# Editing a nanobody against a bacterial DUF6922 domain-containing protein

The target, a DUF6922 domain-containing protein from bacteria: MVSIPEELRYLFWDTDFESLNHQKHKRYIIERILELGDEKAYRWMFKTYKSEEIIEAVKKSRNISRKTALMMCNFYDIPKEEVACLKTSFPIKH

The starting nanobody, numbered sequentially along its chain: QLQLVESGGGLVQPGGSLRLSCEASGFTNIVYAMGWYRQAPGKQRELVAYILLFDITDYADSVKGRFTISRDNAKNTVYLQMNSLRPEDTAIYYCAKLLYSDGVLTVAYWGKGTPVTVSS

Structure prediction before any mutation:
Amino acid sequence: MVSIPEELRYLFWDTDFESLNHQKHKRYIIERILELGDEKAYRWMFKTYKSEEIIEAVKKSRNISRKTALMMCNFYDIPKEEVACLKTSFPIKH
Amino acid sequence: QLQLVESGGGLVQPGGSLRLSCEASGFTNIVYAMGWYRQAPGKQRELVAYILLFDITDYADSVKGRFTISRDNAKNTVYLQMNSLRPEDTAIYYCAKLLYSDGVLTVAYWGKGTPVTVSS
């Protein structure tokens, strides 16, 4: 069982940190790290989850900002049209 | 149009230092994953160092403690500070734009390379 490092507790202030499970709560944990994580959180995320799991969270999440989504699209080379929060982005003005 | 332009290579004595630069030009966004590779004569190109988003870095064991990768996002430029150089560091050094997936780095775009020679 992979325990979430104590140094990441600051990301999960609104839940019972000791009850978090890295597989069961995968989507929630990834979304928090993507949006609010620092270097140590991102390192742990890359070590803990497969890239396909992180990419799926980026594509399907409605809980990450547009800035975070665009950064991850650049990092993973994800087509922007496959990302839910970018599809609901503001209309392009002509 | 997209270019990775390396600079800072040259001839240096053992124990000396060099600072390589790589400017990413023509890219519309900050390039978050960059690395340095090197290729010695008759050898395969090998990873030297990389830098990811949030300045997550790692190094080949052979250069750890001697080389430092860094970047300046305002200039879309990465640097390789090479200290305590040895003759076995002699190679052509290539900047690369990287894709990171499942602990595997693949190169999306290569620079043209800058030669480094460490010789007395």

Every structure here was predicted, and each verdict on binding was computed from those models rather than measured.

## I30K and L53Y

The first candidate put lysine in place of the binder's Ile30, a CDR1 residue that grazed target Asn74, and tyrosine in place of Leu53, a CDR2 residue nestled against target Tyr42, Phe46, Met71 and Phe75. Predicted affinity decreased, so the starting design remained the current lead.

No reliable binding pose emerged. Tyrosine may have been too bulky or polar for that hydrophobic patch, although the lysine could also have contributed.

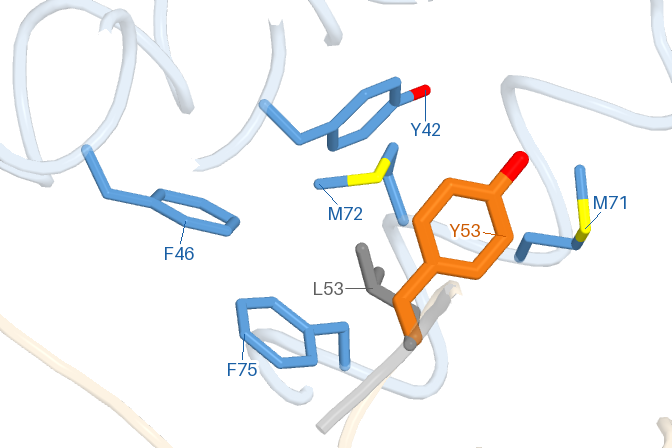
L53Y beside target Tyr42, Phe46, Met71 and Phe75, with the old side chain gray, the new one orange and target residues blue. In every panel, a dashed line is a polar contact in that particular model; the description keeps to bonds found in a majority of the models.

## Y32F, S101E and D102E

In CDR1, Tyr32 lay against target Met71 and Asn74. In CDR3, Ser101 brushed target Ser51, while Asp102 contacted target Lys50 and hydrogen-bonded with Ser51. Removing the tyrosine's hydroxyl and making both CDR3 residues glutamate was disfavored by the calculation.

The nanobody could not be placed with confidence. Glutamate reaches farther than aspartate and might have missed the bond to the target's backbone, but that edit was not tested alone.

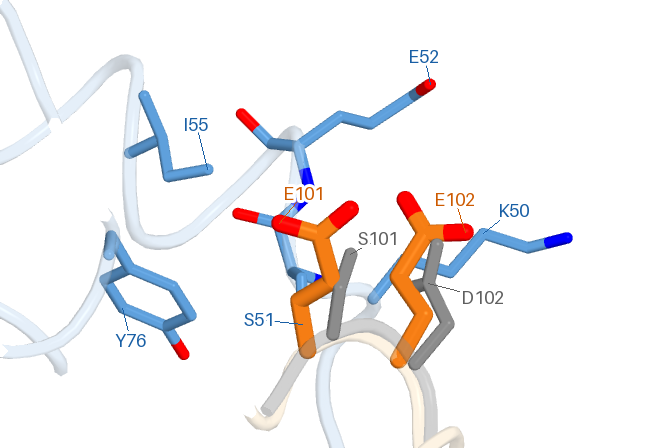
D102E and S101E laid onto the earlier design's pose, near target Lys50, Ser51 and Glu52.

## N29H, L53F and Y100V

Binder Asn29, at the edge of target Asn74, became histidine. Leu53 became phenylalanine within its hydrophobic patch, and binder Tyr100, which leaned on target Phe46 and Phe75, became valine. The modelled interface deteriorated.

With no dependable pose to inspect, one plausible reading is that the edits crowded one part of the patch while uncovering another. Staying hydrophobic does not guarantee a matching shape.

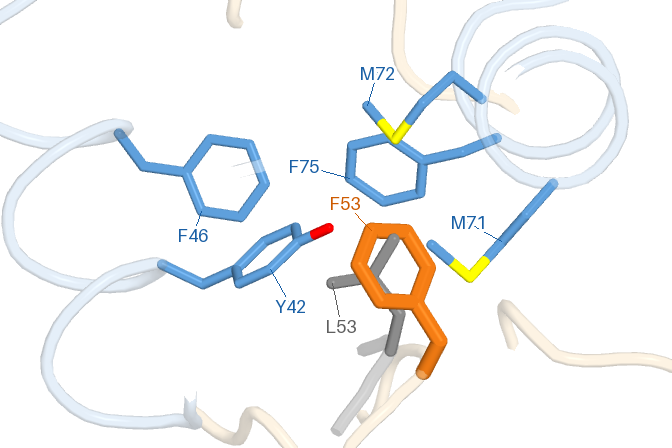
L53F among target Tyr42, Phe46, Met71, Met72 and Phe75.

## I56D

This candidate changed only Ile56 in CDR2, which rested on Glu39, Arg43 and Phe46 along a target helix. With aspartate there, predicted affinity fell.

The model settled on no convincing pose. An acid near an arginine suggests a salt bridge, but aspartate also gives up nonpolar surface and could be repelled by target Glu39. The isoleucine's packing probably mattered more than any charge pairing.

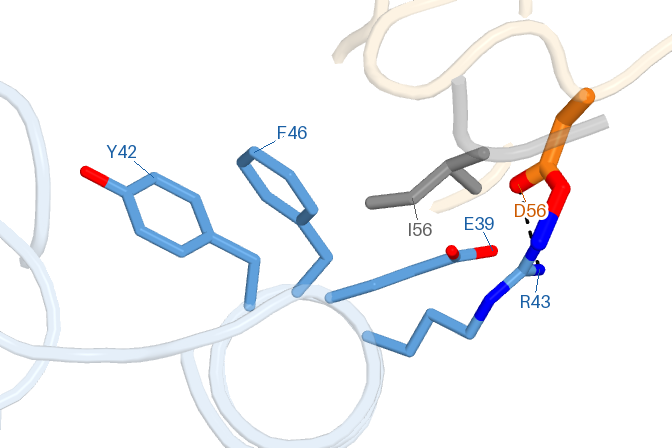
I56D next to target Glu39, Tyr42, Arg43 and Phe46.

## Y32R, L52K and S101N

Arginine replaced binder Tyr32 beside target Met71 and Asn74, lysine replaced binder Leu52 on target Phe75, and asparagine replaced binder Ser101 near target Ser51. The calculation disfavored the combination.

Its position on the target was uncertain. Burying charged groups carries the cost of stripping away their water, and the target's methionine and phenylalanine would likely have offered little in return.

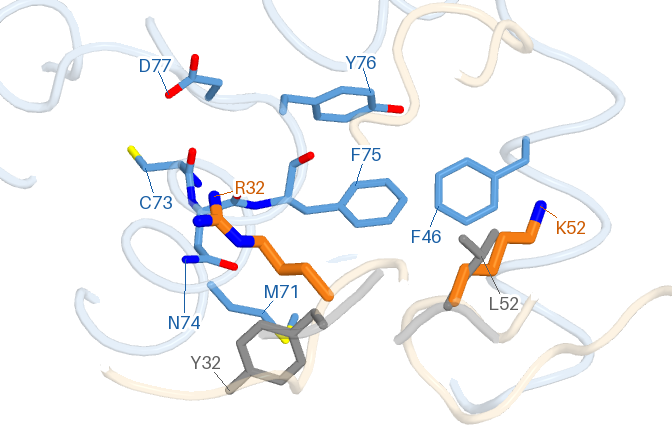
Y32R and L52K superimposed on the earlier design's pose, with target Met71, Asn74 and Phe75.

## D102I

Binder Asp102 sat against target Lys50 and Ser51, bonding to the serine through both its backbone and its side chain. When it alone became isoleucine, the modelled interface deteriorated.

There was no trustworthy pose. Isoleucine's side chain cannot hydrogen-bond, and a branched, wholly nonpolar group may have been a poor match for this polar spot.

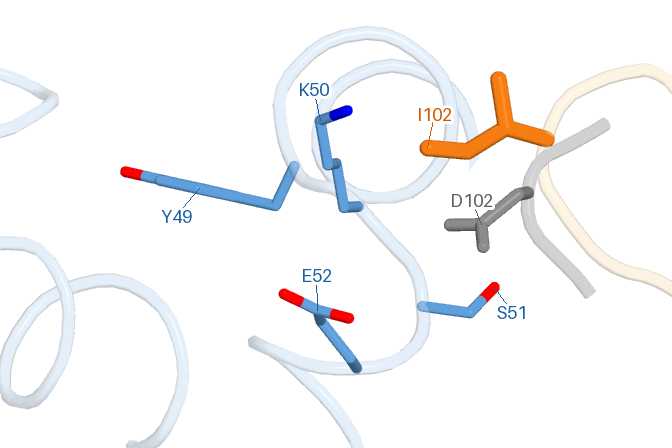
D102I placed on the earlier design's pose, alongside target Tyr49, Lys50, Ser51 and Glu52.

## Y32F, L53Y and F54M

Here binder Phe54, which touched target Glu39 and Tyr42, became methionine. With it came phenylalanine for Tyr32, beside target Met71 and Asn74, and tyrosine for Leu53 in the hydrophobic patch. Predicted affinity dropped.

The pose was again unresolved. Every candidate with an aromatic ring at binder position 53 had now lost ground, suggesting limited room there, though each carried other edits too.

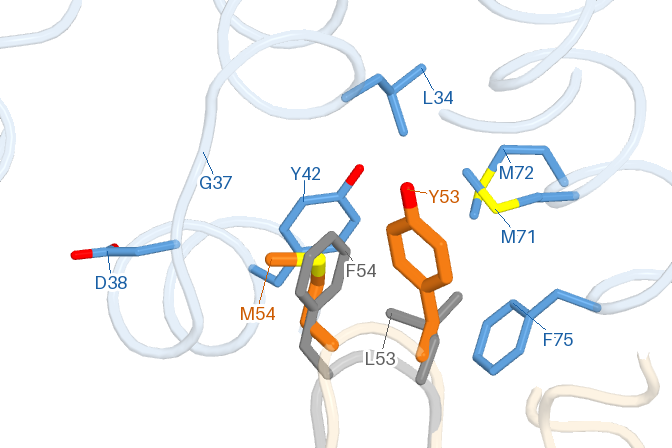
L53Y and F54M with target Asp38, Tyr42, Met71 and Phe75.

## D55K, L99N and D102T

Binder Asp55, with no steady target partner, became lysine, and Leu99, which skimmed target Phe75 and Asp77, became asparagine. Threonine replaced Asp102 beside target Lys50 and Ser51. Predicted affinity was essentially unchanged, and the starting design stayed the current lead.

Lys55, Asn99 and Thr102 made only glancing contact with target Glu39, Asp77 and Ser51, respectively. The aspartate's hydrogen bonds were gone, so either a small polar substitute was tolerable or the other edits compensated.

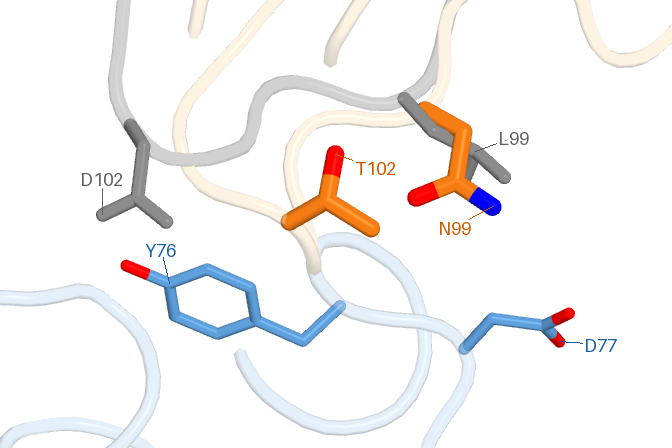
D102T and L99N near target Tyr76 and Asp77, with the old binder laid onto the new pose.

## S101Y

Ser101 in CDR3 had only a faint contact with target Ser51. Replacing it with tyrosine improved the modelled interface greatly, and this candidate became the current lead.

The ring packed against target Ser51 and Ile55, probably covering surface that serine was too short to reach. Elsewhere, binder Asn29 gained contact with target Asn74 and binder Phe54 with target Met71, while Ile56 lost touch with target Glu39.

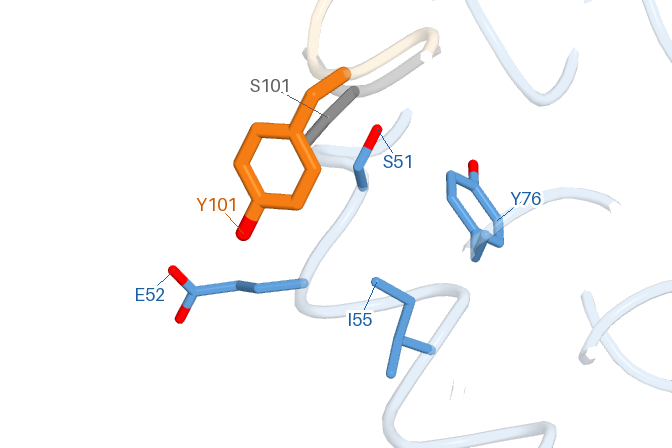
S101Y beside target Ser51, Glu52, Ile55 and Tyr76.

## A33Y and F54E

With Tyr101 carried forward, binder Ala33, which touched target Phe75, became tyrosine. Binder Phe54, now against target Tyr42 and Met71, became glutamate. Predicted affinity decreased sharply.

No credible pose was found. Tyrosine may not have fitted where a methyl group had sat, and glutamate would have brought negative charge close to target Asp38 and Glu39. Either could account for the loss.

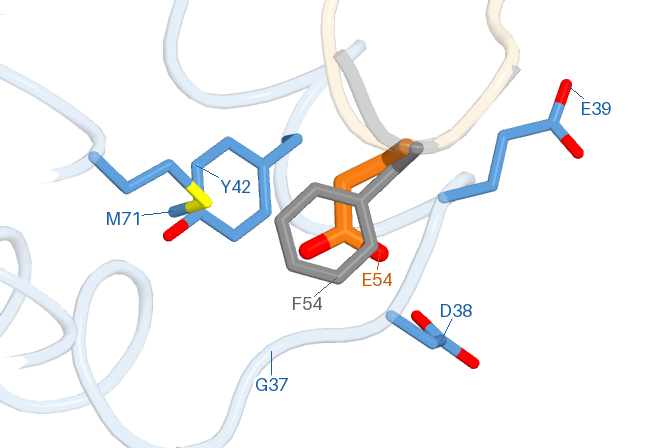
F54E overlaid on the earlier design's pose, near target Asp38, Glu39, Tyr42 and Met71.

## I56Y

In the current lead, binder Ile56 packed against target Tyr42, Arg43 and Phe46. Tyrosine in its place was strongly disfavored by the calculation.

The new ring merely grazed target Glu39. Neighboring contacts shuffled: binder Tyr32 gained a backbone hydrogen bond to target Asn74, but Thr57 lost its own to target Arg43. Together with the aspartate result, this suggested that the site suited a compact aliphatic side chain.

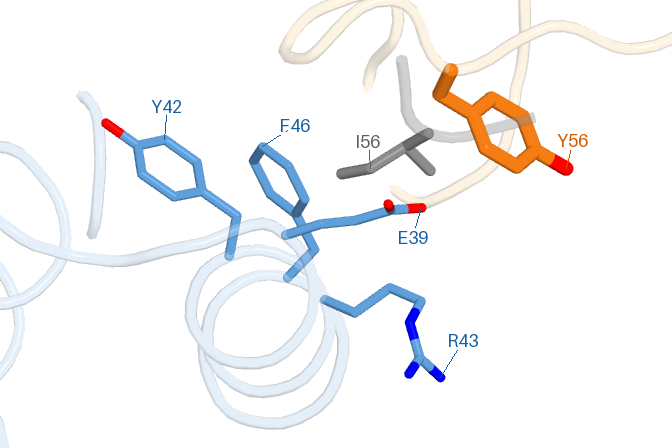
I56Y with target Glu39, Tyr42, Arg43 and Phe46.

## Y101H

Histidine took the place of binder Tyr101, whose ring lay on target Ser51 and Ile55. The modelled interface deteriorated.

His101 packed against target Tyr76 instead. Binder Asp102 gained packing with target Ser51, while Asn29 lost it with target Asn74. The smaller, more polar ring apparently could not cover the same surface.

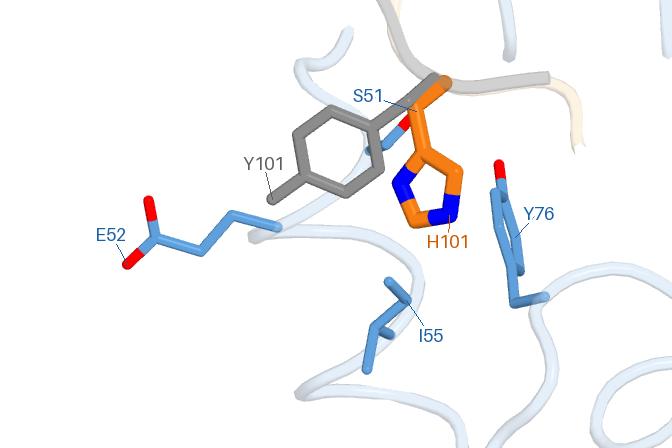
Y101H near target Ser51, Glu52, Ile55 and Tyr76.

## Y101L

The same tyrosine, over target Ser51 and Ile55, was next exchanged for leucine. Predicted affinity decreased, so Tyr101 stayed.

Leu101 reached target Ser51 and Tyr76 but not Ile55. Binder Asn29 again lost its packing, although Tyr32, Ile56 and Leu99 picked up contacts. Hydrophobicity alone seemed insufficient, and a broad, flat ring may have been what counted.

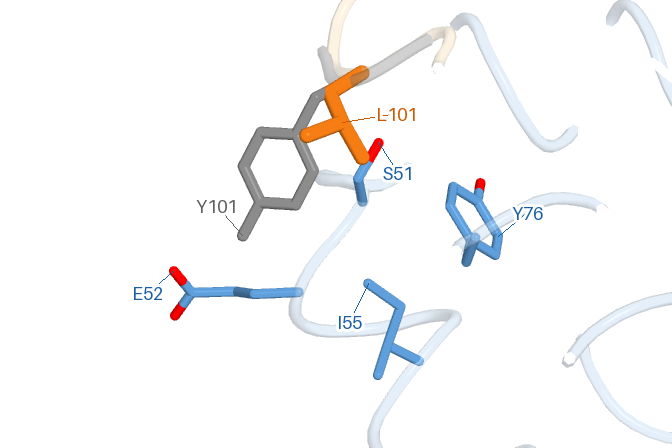
Y101L among target Ser51, Glu52, Ile55 and Tyr76.

## F54M and L105V

Methionine replaced binder Phe54 against target Tyr42 and Met71, and valine replaced Leu105, a CDR3 residue with no lasting target contact. The calculation favored the pair, making this the current lead.

Met54 lay against target Asp38 and Tyr42, Val105 stayed off the interface, and Tyr101 lost its contact with target Ile55. Flexible methionine may have followed the surface better than a rigid ring, but the contacts did not clearly explain the gain, and an indirect effect of valine remained possible.

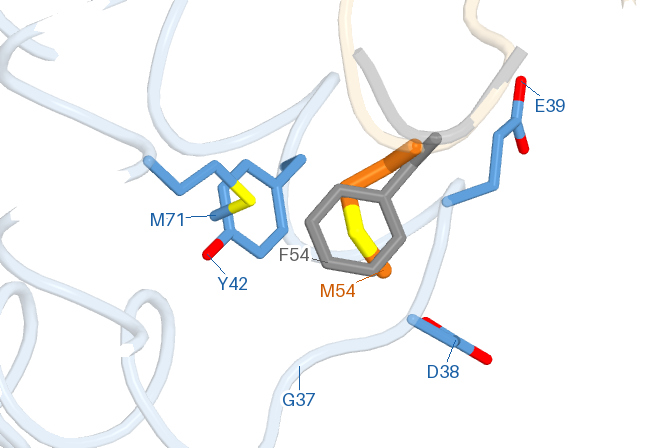
F54M beside target Asp38, Glu39, Tyr42 and Met71.

## A33H and D102P

Binder Ala33, on target Phe75, became histidine. Asp102, still touching target Lys50 and hydrogen-bonded to Ser51, became proline. The modelled interface deteriorated severely.

The prediction offered no firm pose. Proline lacks a backbone amide hydrogen and restricts loop shape, so it could have disturbed CDR3 more than threonine had. Histidine may also have crowded the space around position 33.

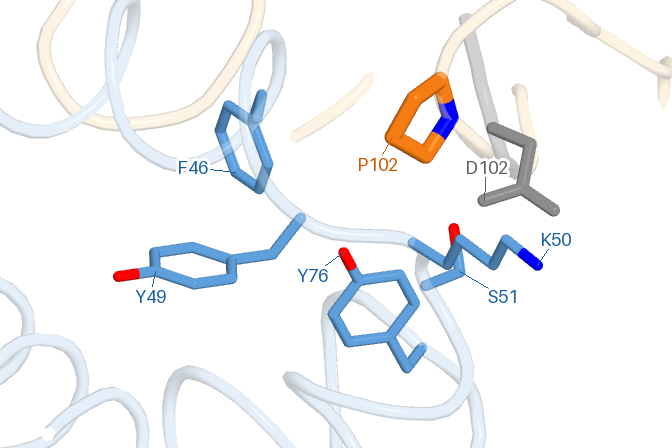
D102P with target Phe46, Tyr49, Lys50 and Ser51.

## N29S, L99K and Y101W

Serine replaced binder Asn29, which rested on target Asn74, and lysine replaced Leu99, by now without a steady contact. Tryptophan replaced Tyr101, then lying against target Ser51 and Tyr76. Predicted affinity increased, and all three edits passed into the current lead.

Trp101 spread across target Ser51, Glu52, Ile55 and Tyr76. Binder Ser29 and the backbone of Ile30 hydrogen-bonded to target Asn74, Lys99 brushed target Asp77, and Ala33 lost contact with target Phe75. The larger ring fitted the trend at position 101, though the credit could not be divided among the edits.

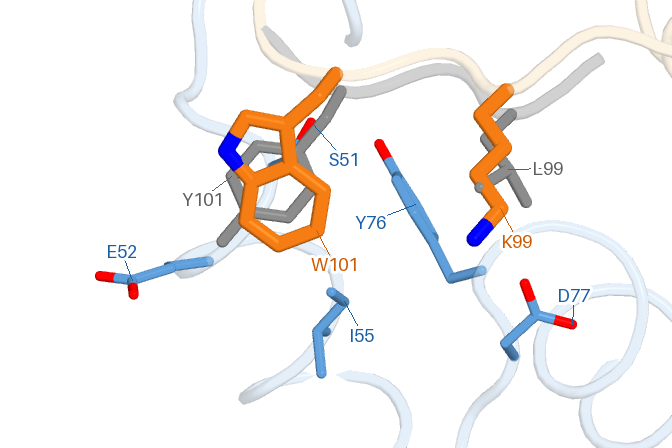
Y101W and L99K with target Ser51, Glu52, Ile55, Tyr76 and Asp77.

## I30T and L53I

Binder Ile30, whose backbone bonded to target Asn74, became threonine. Leu53, surrounded by target Tyr42, Phe46, Met72 and Phe75, became isoleucine. The calculation showed no real preference, and the current lead was kept.

Thr30 only skimmed target Asn74, while Ile53 held the same patch, trading target Met72 for Met71. Binder Met54 and Tyr100 gained contacts as Leu52 and Ile56 gave some up. Isoleucine was probably tolerated because it matches leucine in size and hydrophobicity.

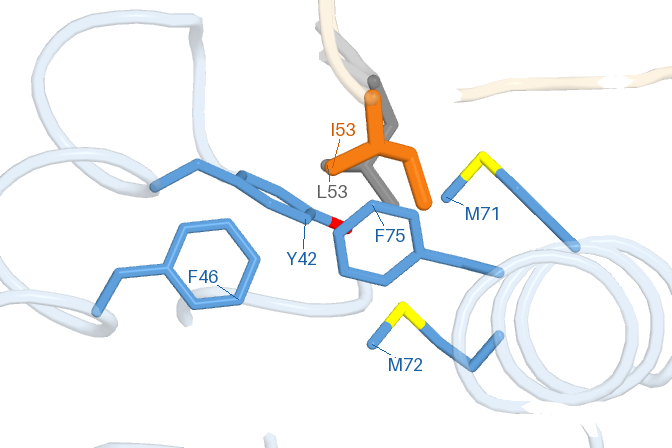
L53I amid target Tyr42, Phe46, Met71, Met72 and Phe75.

## Y32R and L53G

This candidate put arginine at binder Tyr32, next to target Met71 and Asn74, and glycine at Leu53 in the hydrophobic patch. Predicted affinity fell steeply.

The complex could not be modelled reliably. Glycine would have left the patch unfilled and loosened CDR2, and arginine may have been a poor substitute for a ring lying against methionine.

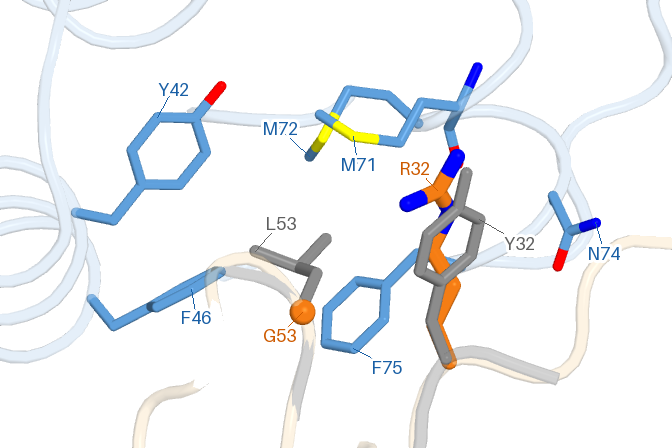
L53G and Y32R set onto the earlier design's pose, with target Tyr42, Phe46, Met71, Asn74 and Phe75.

## Y32F

Binder Tyr32, still against target Met71 and Asn74, became phenylalanine with no accompanying edit. Predicted affinity held about level, and the edit was not carried forward.

Phe32 kept the same partners, suggesting that the ring did the work and the hydroxyl added little. The earlier candidates containing Y32F may therefore have suffered from their other edits.

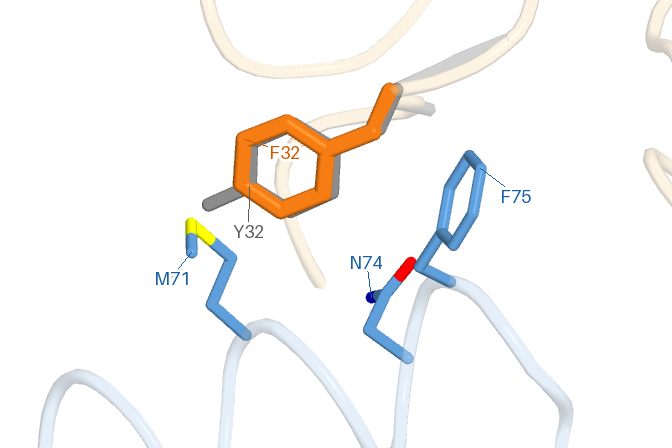
Y32F next to target Met71, Asn74 and Phe75.

## The resulting design and what the target wants

The best design overall carried N29S, F54M, L99K, S101W and L105V relative to the start. Its interface was predicted with confidence, and the calculation strongly favored it over the starting nanobody.

Its sequence: QLQLVESGGGLVQPGGSLRLSCEASGFTSIVYAMGWYRQAPGKQRELVAYILLMDITDYADSVKGRFTISRDNAKNTVYLQMNSLRPEDTAIYYCAKLKYWDGVVTVAYWGKGTPVTVSS

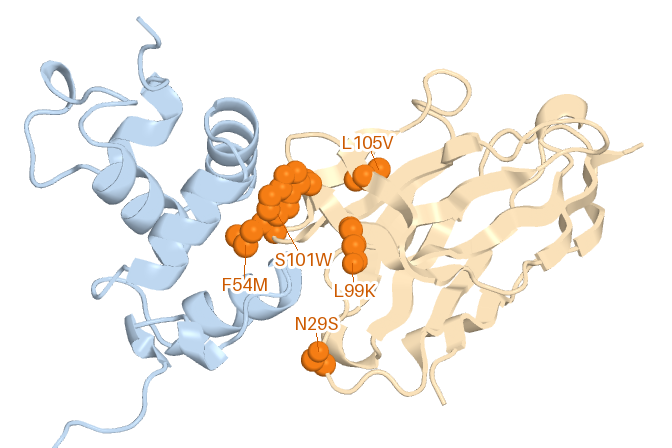
The whole final complex, with the target pale blue, the binder pale orange and side chains that differ from the start as orange spheres.

The predictions favored a binder that covered the target's hydrophobic patch around Tyr42, Phe46 and Phe75 with closely sized side chains. Binder Leu52, Leu53, Met54, Ile56 and Tyr100 did that job, with medium aliphatic residues preferred at 53 and 56. The clearest gain came from a large aromatic at binder position 101: tyrosine helped on its own, and tryptophan spanned target Ser51, Glu52, Ile55 and Tyr76 in the best design. Either tyrosine or phenylalanine served at binder position 32.

Modelled hydrogen bonds surrounded this packing, joining binder Ser29 and the Ile30 backbone to target Asn74, the Thr57 backbone to target Arg43, and binder Asp102 to target Ser51.

On the evidence of single edits, the predictions disfavored aspartate or tyrosine at binder position 56, isoleucine at 102, and shrinking the tyrosine at 101 to histidine or leucine. Combined edits argued more tentatively against charges at 32, 52 and 54, rings at 33 and 53, glycine at 53, valine at 100, and glutamate or proline at 102.